Mutating a minibinder against 2-hydroxychromene-2-carboxylate isomerase

The target is 2-hydroxychromene-2-carboxylate isomerase from Hyphomicrobiales.

Target sequence: MDIDNSVDYYCWLMSDWAYLGGVRFRQIAARHGLAVNVIPMRMQEVYKESGGILLDDRSWQRRDYRIHELKRWSARLGVPVNIEPKFFPTDVDMASCMVIAAQRAGLAVLDLCEAMMRAMWVADLDLADPAVLVEIANSVGMDGRELLASATTDAVRSEYAGNTQRALAAGVFGSPFYVYSGEKFWGQDRLDMFEEAVVRRSGRDLGRRPD

Starting binder sequence: MTEEGMIKEIMFQTGIAKARVKKGLRNIAEDGDPEGFAGEREALQEELAELEEIRARIKAELAAL

All structures and changes in binding described here are computational predictions rather than experimental observations.

Round 1 applies E9D/M11I/F12V to helix 1 of the starting binder, which is the first incumbent, or best design so far. The model cannot place this binder reliably, so the old residues have no assignable contacts. The variant is predicted to bind worse, and its placement is also uncertain. Aspartate, isoleucine and valine all favor a helix less than the residues they replace, which may contribute, but none can be blamed individually.

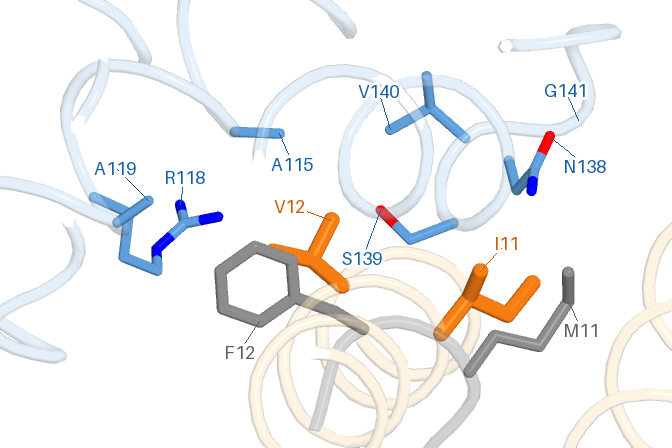
Binder mutations F12V and M11I near target A115, R118 and S139, with old side chains in gray, new ones in orange and target residues in blue. The close-ups each come from a single predicted structure, whose polar contacts are dashed; a bond that most other predictions lack is treated as absent in the text.

Round 2 tries R26A, trimming a long, positive side chain farther along helix 1 that has no defined partner in the starting design. Computed binding goes down, and the arginine stays. No dependable structure emerges to explain the loss.

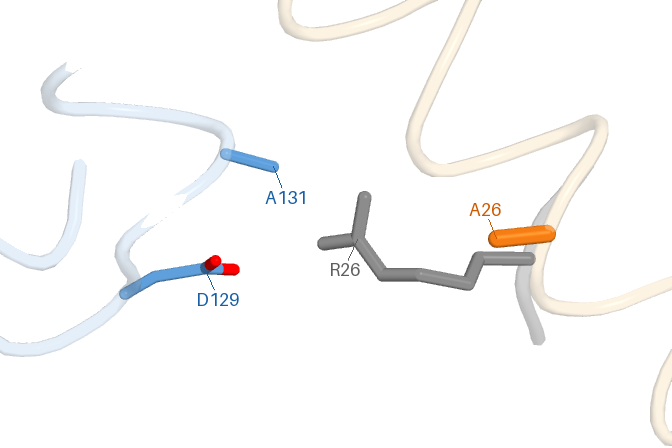
The binder's R26A beside target D129 and A131.

In round 3, F12L/K22E/K23E exchanges an aromatic ring for a smaller aliphatic group and reverses the charges of two lysines, all without known contacts. The combination is expected to reduce affinity and is dropped. Its position on the target is unresolved, and the effect of the ring cannot be separated from that of the charges.

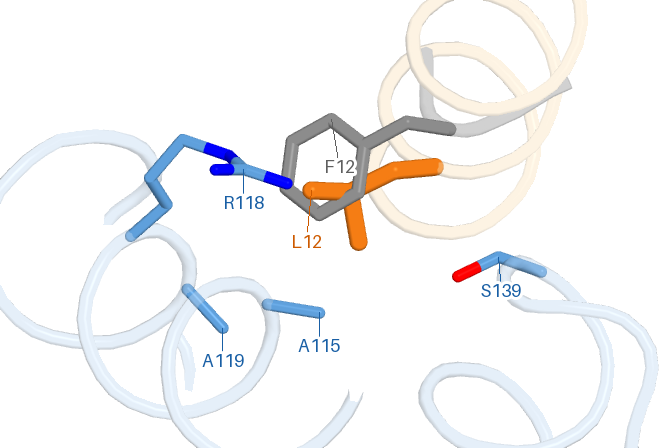
F12L on the binder, with target A115, R118, A119 and S139.

Round 4 changes that phenylalanine alone, with F12I, keeping the position hydrophobic but altering its shape. The mutation is predicted to be harmful, again with no trustworthy contacts. Valine, leucine and isoleucine have now all appeared here in poorer variants, which suggests that the broad ring is useful, though only this round isolates the position.

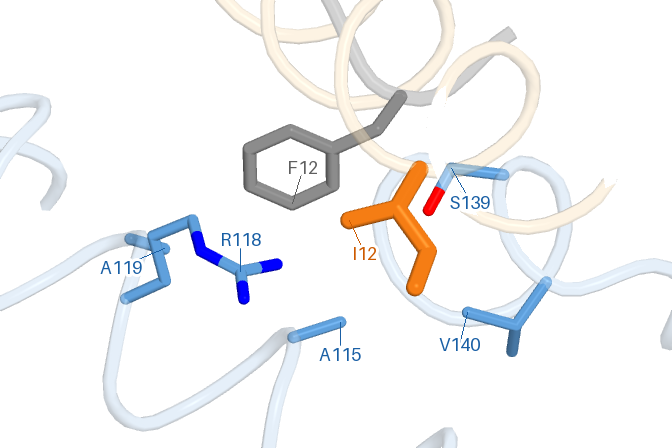
Binder mutation F12I among target A115, R118, A119 and S139.

Round 5 introduces M11L, replacing a flexible methionine, whose partners are likewise unknown, with a branched residue of similar size. Computed binding falls, so the starting design remains the incumbent. The model offers no clear arrangement from which to read a cause.

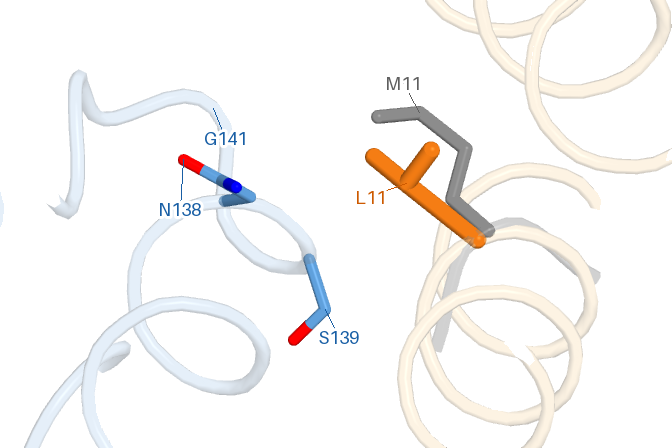
The binder's M11L next to target N138, S139 and G141.

Round 6 tests I16V, which removes a single carbon from a side chain in the middle of helix 1 that has no established contacts. The mutation is expected to enhance affinity greatly, and the variant becomes the incumbent. The binder now takes a well-defined position, with V16 resting against target A123 and L125. A plausible reading is that this hydrophobic spot has room for valine, while isoleucine keeps the helix from settling close enough for its other side chains to engage.

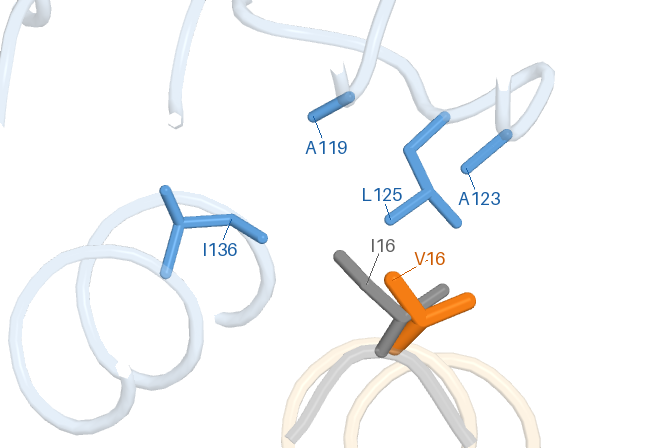
I16V on the binder, with target A119, A123, L125 and I136.

Round 7 brings E9K/K22Y/R26M. In the incumbent, each of these binder residues forms a salt bridge: E9 with target R118, K22 with target E135, against which it also lies, and R26 with target D129. The variant is predicted to bind far worse. It no longer has a reliable placement, probably because two positive partners for the target's acids are gone and a lysine now occupies the position facing an arginine. How much each mutation contributes is unknown.

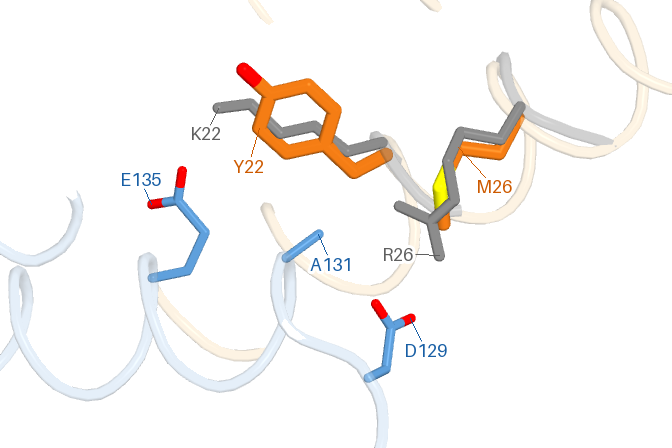
Binder mutations R26M and K22Y near target D129, A131 and E135, with the variant overlaid on the earlier design's pose.

Round 8 makes the single mutation R20M, at an arginine that hydrogen bonds to the backbone of target A123. Computed binding drops sharply, and the model loses its certainty about where the binder sits. Methionine retains much of arginine's length but cannot donate a hydrogen bond to a backbone carbonyl, so the charged tip is the likely source of R20's value.

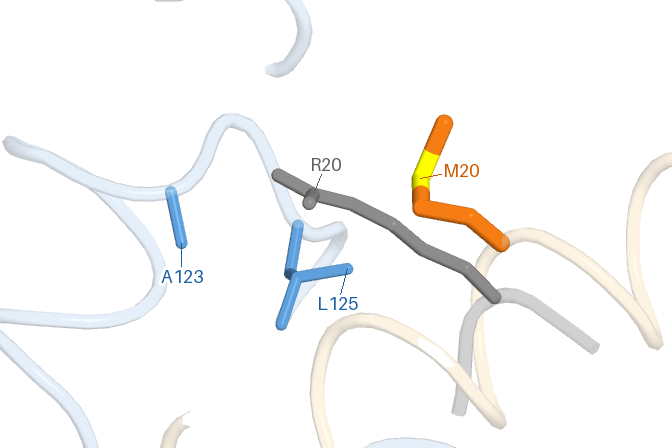
The binder's R20M beside target A123 and L125.

In round 9 the mutations are E9Y/F12W/K18R. Binder E9 pairs with target R118, F12 lies against target A115 and R118, and K18 leans on target E135 and forms a salt bridge with it. The set is predicted to be severely damaging, and it leaves no contacts that can be trusted. Tyrosine gives up the charge pair and tryptophan may be too bulky for the phenylalanine site, but neither is tested alone.

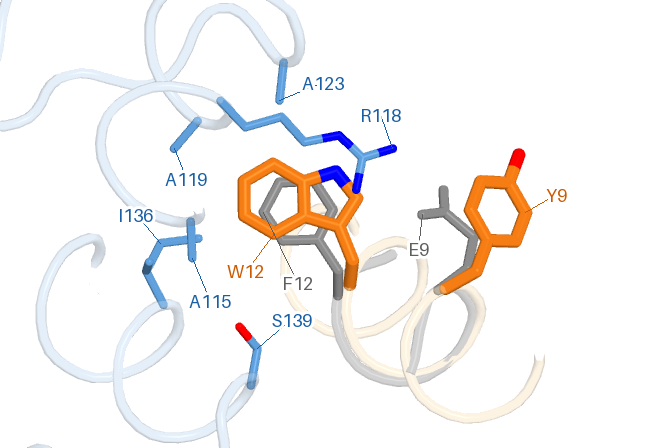
F12W and E9Y on the binder near target A115, R118 and I136, with the variant superimposed on the earlier design's pose.

Round 10 combines M11S/A19Y/R55Y. Binder M11 only grazes target N138, S139 and G141, while A19 sits against target L125, V132 and E135. R55, on binder helix 2, touches target N138 and hydrogen bonds to its backbone. The mutations are predicted to be tolerated, with no clear gain, so the incumbent stands.

Binder S11 now hydrogen bonds to the backbone of target S139. Y19 keeps the alanine's partners, reaches target A131 and D129, and hydrogen bonds to the latter, while F12 picks up target I136. On the other hand, Y55 touches N138 without the hydrogen bond, and binder R26 loses its salt bridge to D129. The gains and losses may simply cancel, with the tyrosine at 19 taking over a partner that was already engaged.

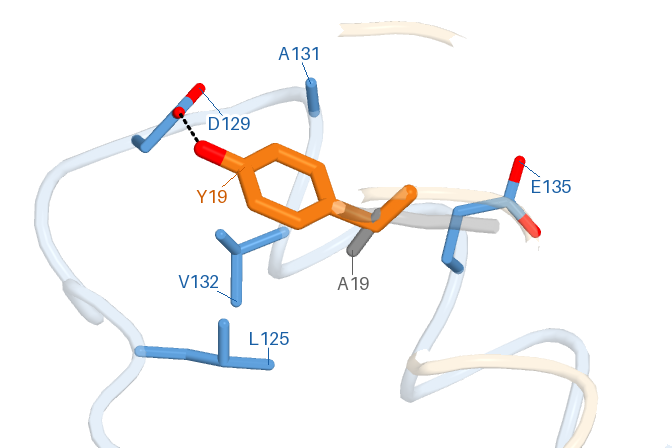
Binder mutation A19Y with target L125, D129, A131, V132 and E135.

Round 11 tries V16S/R20V/R26W, altering the valine that rests on target A123 and L125, the arginine bonded to the A123 backbone and the arginine paired with target D129. This is expected to reduce affinity substantially. The variant cannot be positioned with confidence. Serine offers little hydrophobic surface, valine has no side-chain hydrogen bond donor and tryptophan has no charge, so any of the three could be responsible.

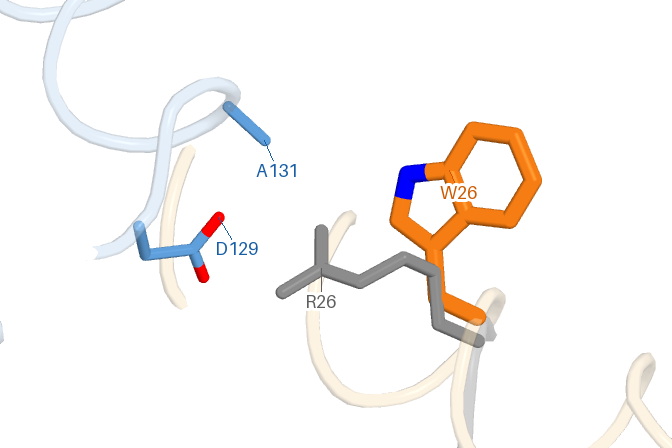
The binder's R26W near target D129 and A131, with the variant overlaid on the earlier design's pose.

Round 12 applies V16K by itself to the contact with target A123 and L125. Computed binding goes down steeply, and the binder's placement again becomes uncertain. A long, charged lysine is presumably costly to bury here. Together with the isoleucine and serine variants, this points to a site that prefers something both small and nonpolar.

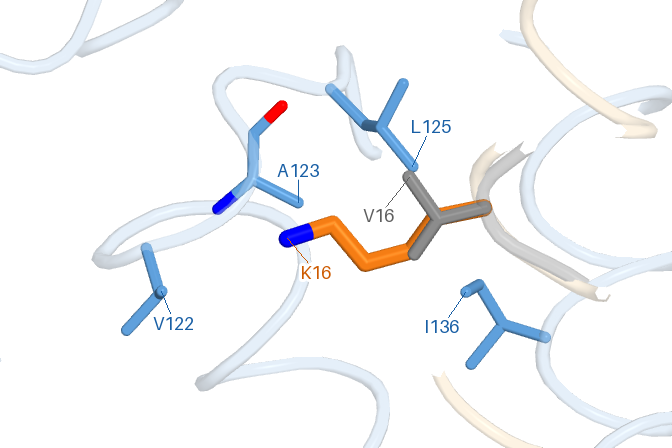
V16K on the binder among target V122, A123, L125 and I136, with the variant superimposed on the earlier design's pose.

Round 13 introduces K23I, at a helix 1 lysine that has no consistent contact with the target. The variant is predicted to bind better and takes over as the incumbent, carrying I16V with it. I23 lies against target D129, although binder A19 loses touch with target L125 and V132. A compact side chain may provide a firmer surface at this edge of the site than a mobile lysine does.

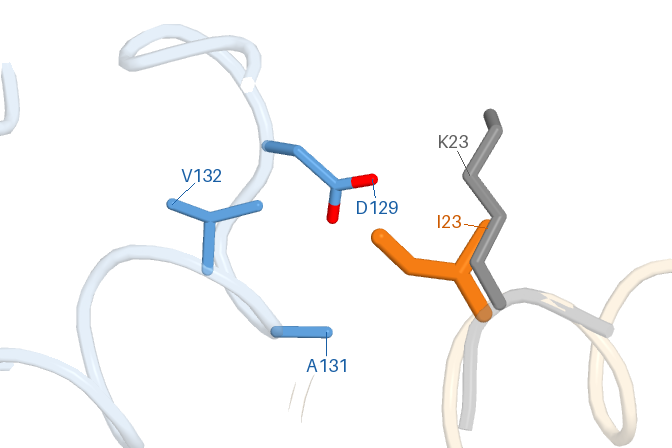
Binder mutation K23I beside target D129, A131 and V132.

Round 14 tests G15A/K18M/R55E. Binder G15 only brushes target E135 and S139, K18 has its salt bridge with E135, and R55 bonds to the backbone of target N138. Computed binding is essentially unchanged, and the mutations are not kept. A15 and M18 both press against E135 and binder F12 gains target I136, but the K18 salt bridge is gone and E55 puts a negative charge near the negative E135. Better packing may be offsetting poorer electrostatics.

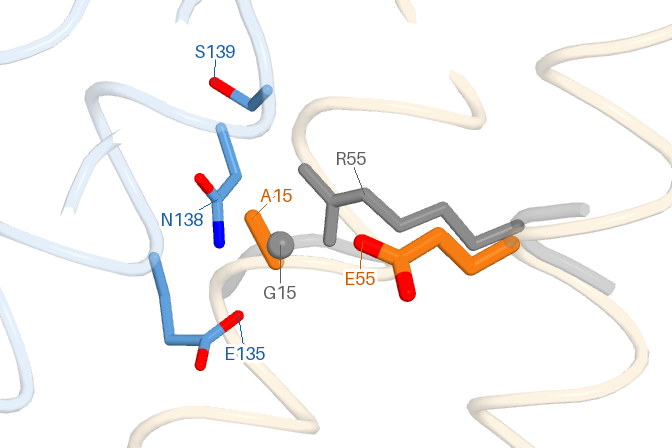
The binder's R55E and G15A with target E135, N138 and S139.

In round 15, I10Q/R55A/I58L changes both helices. Neither isoleucine touches the target consistently, whereas R55 contacts target N138 and its backbone. The combination is predicted to be advantageous and becomes the new incumbent. The contacts do not explain why: none of the new residues makes a lasting contact, and binder K22 now lies near the like-charged target R145. Glutamine, alanine and leucine all suit helices well, so the benefit may arise within the binder's own fold, though no one mutation can be credited.

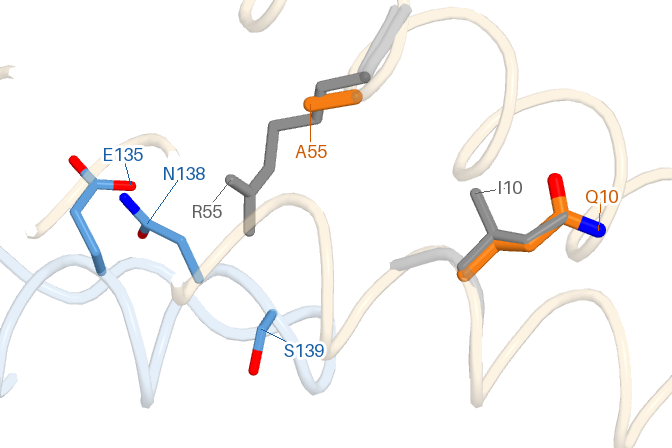
R55A and I10Q on the binder, with target E135, N138 and S139.

Round 16 makes the mutation R26Y, placing an aromatic ring where arginine pairs with target D129. It is predicted to be very harmful. The binder adopts a different pose, in which Y26 touches target V122 and A123 and hydrogen bonds to target D124. The shift suggests that R26 helps to position the helix, which fits the poorer variants carrying alanine, methionine or tryptophan here. The round 10 variant does without this salt bridge, but it retains the arginine and engages D129 through Y19.

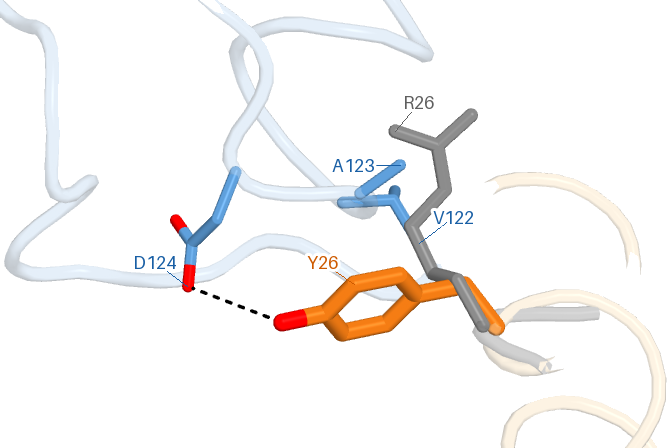
Binder mutation R26Y near target V122, A123 and D124, with the earlier binder overlaid on the variant's pose.

Round 17 tries K18R, at the lysine that lies along target E135 and pairs with its charge. The exchange is predicted to be harmless but brings no real gain, so the lysine stays. Arginine reproduces both the packing and the salt bridge, so either positive residue seems to serve. This also hints that the loss in round 9 comes from E9Y or F12W, although the background there differs.

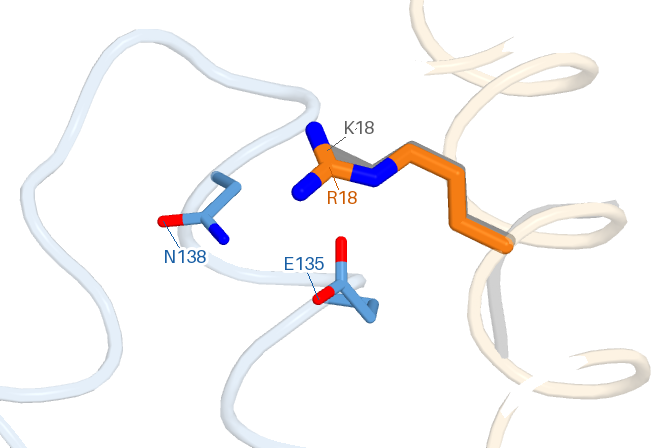
The binder's K18R next to target E135 and N138.

The best design overall is the round 15 incumbent, which carries I10Q/I16V/K23I/R55A/I58L. It is predicted to bind far better than the starting design, and its interface is modelled with confidence.

Final binder sequence: MTEEGMIKEQMFQTGVAKARVKIGLRNIAEDGDPEGFAGEREALQEELAELEEIAARLKAELAAL

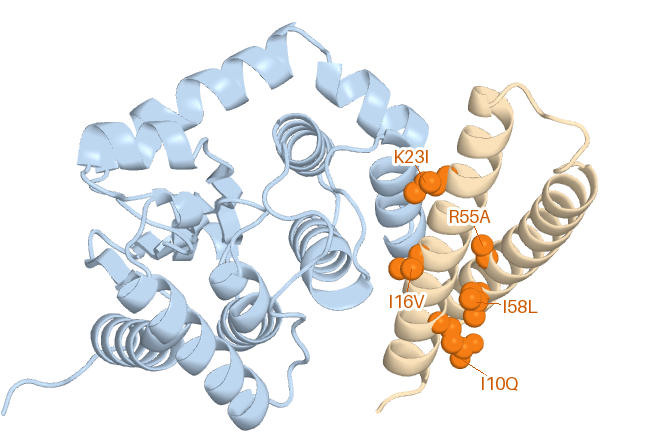
The whole final complex, with the target in pale blue, the binder in pale orange and side chains that differ from the start as orange spheres.

For this target, the predictions favor a binder that presents one helix with a closely fitted hydrophobic center. Binder position 16 does best with a small nonpolar valine against target A123 and L125, and position 12 with phenylalanine against target A115 and R118. Binder M11 and A19 add packing on target S139 and E135, respectively. Isoleucine is preferred to lysine at 23, although its contact with target D129 is not a steady feature of the final model.

Around that center, the predictions favor complementary polar partners: glutamate at binder position 9 for target R118, arginine at 20 for the backbone of target A123, positive residues at 18 and 22 for target E135, and arginine at 26 for target D129. Single mutations support the two arginines, the case for 9 and 22 rests on combined mutations, and 18 appears more forgiving. Helix 2 can give up its contact with target N138. The changes to avoid are larger or polar residues at 16, replacement of the ring at 12, uncharged residues at 20 or 26, and charge reversals at 9 or 22.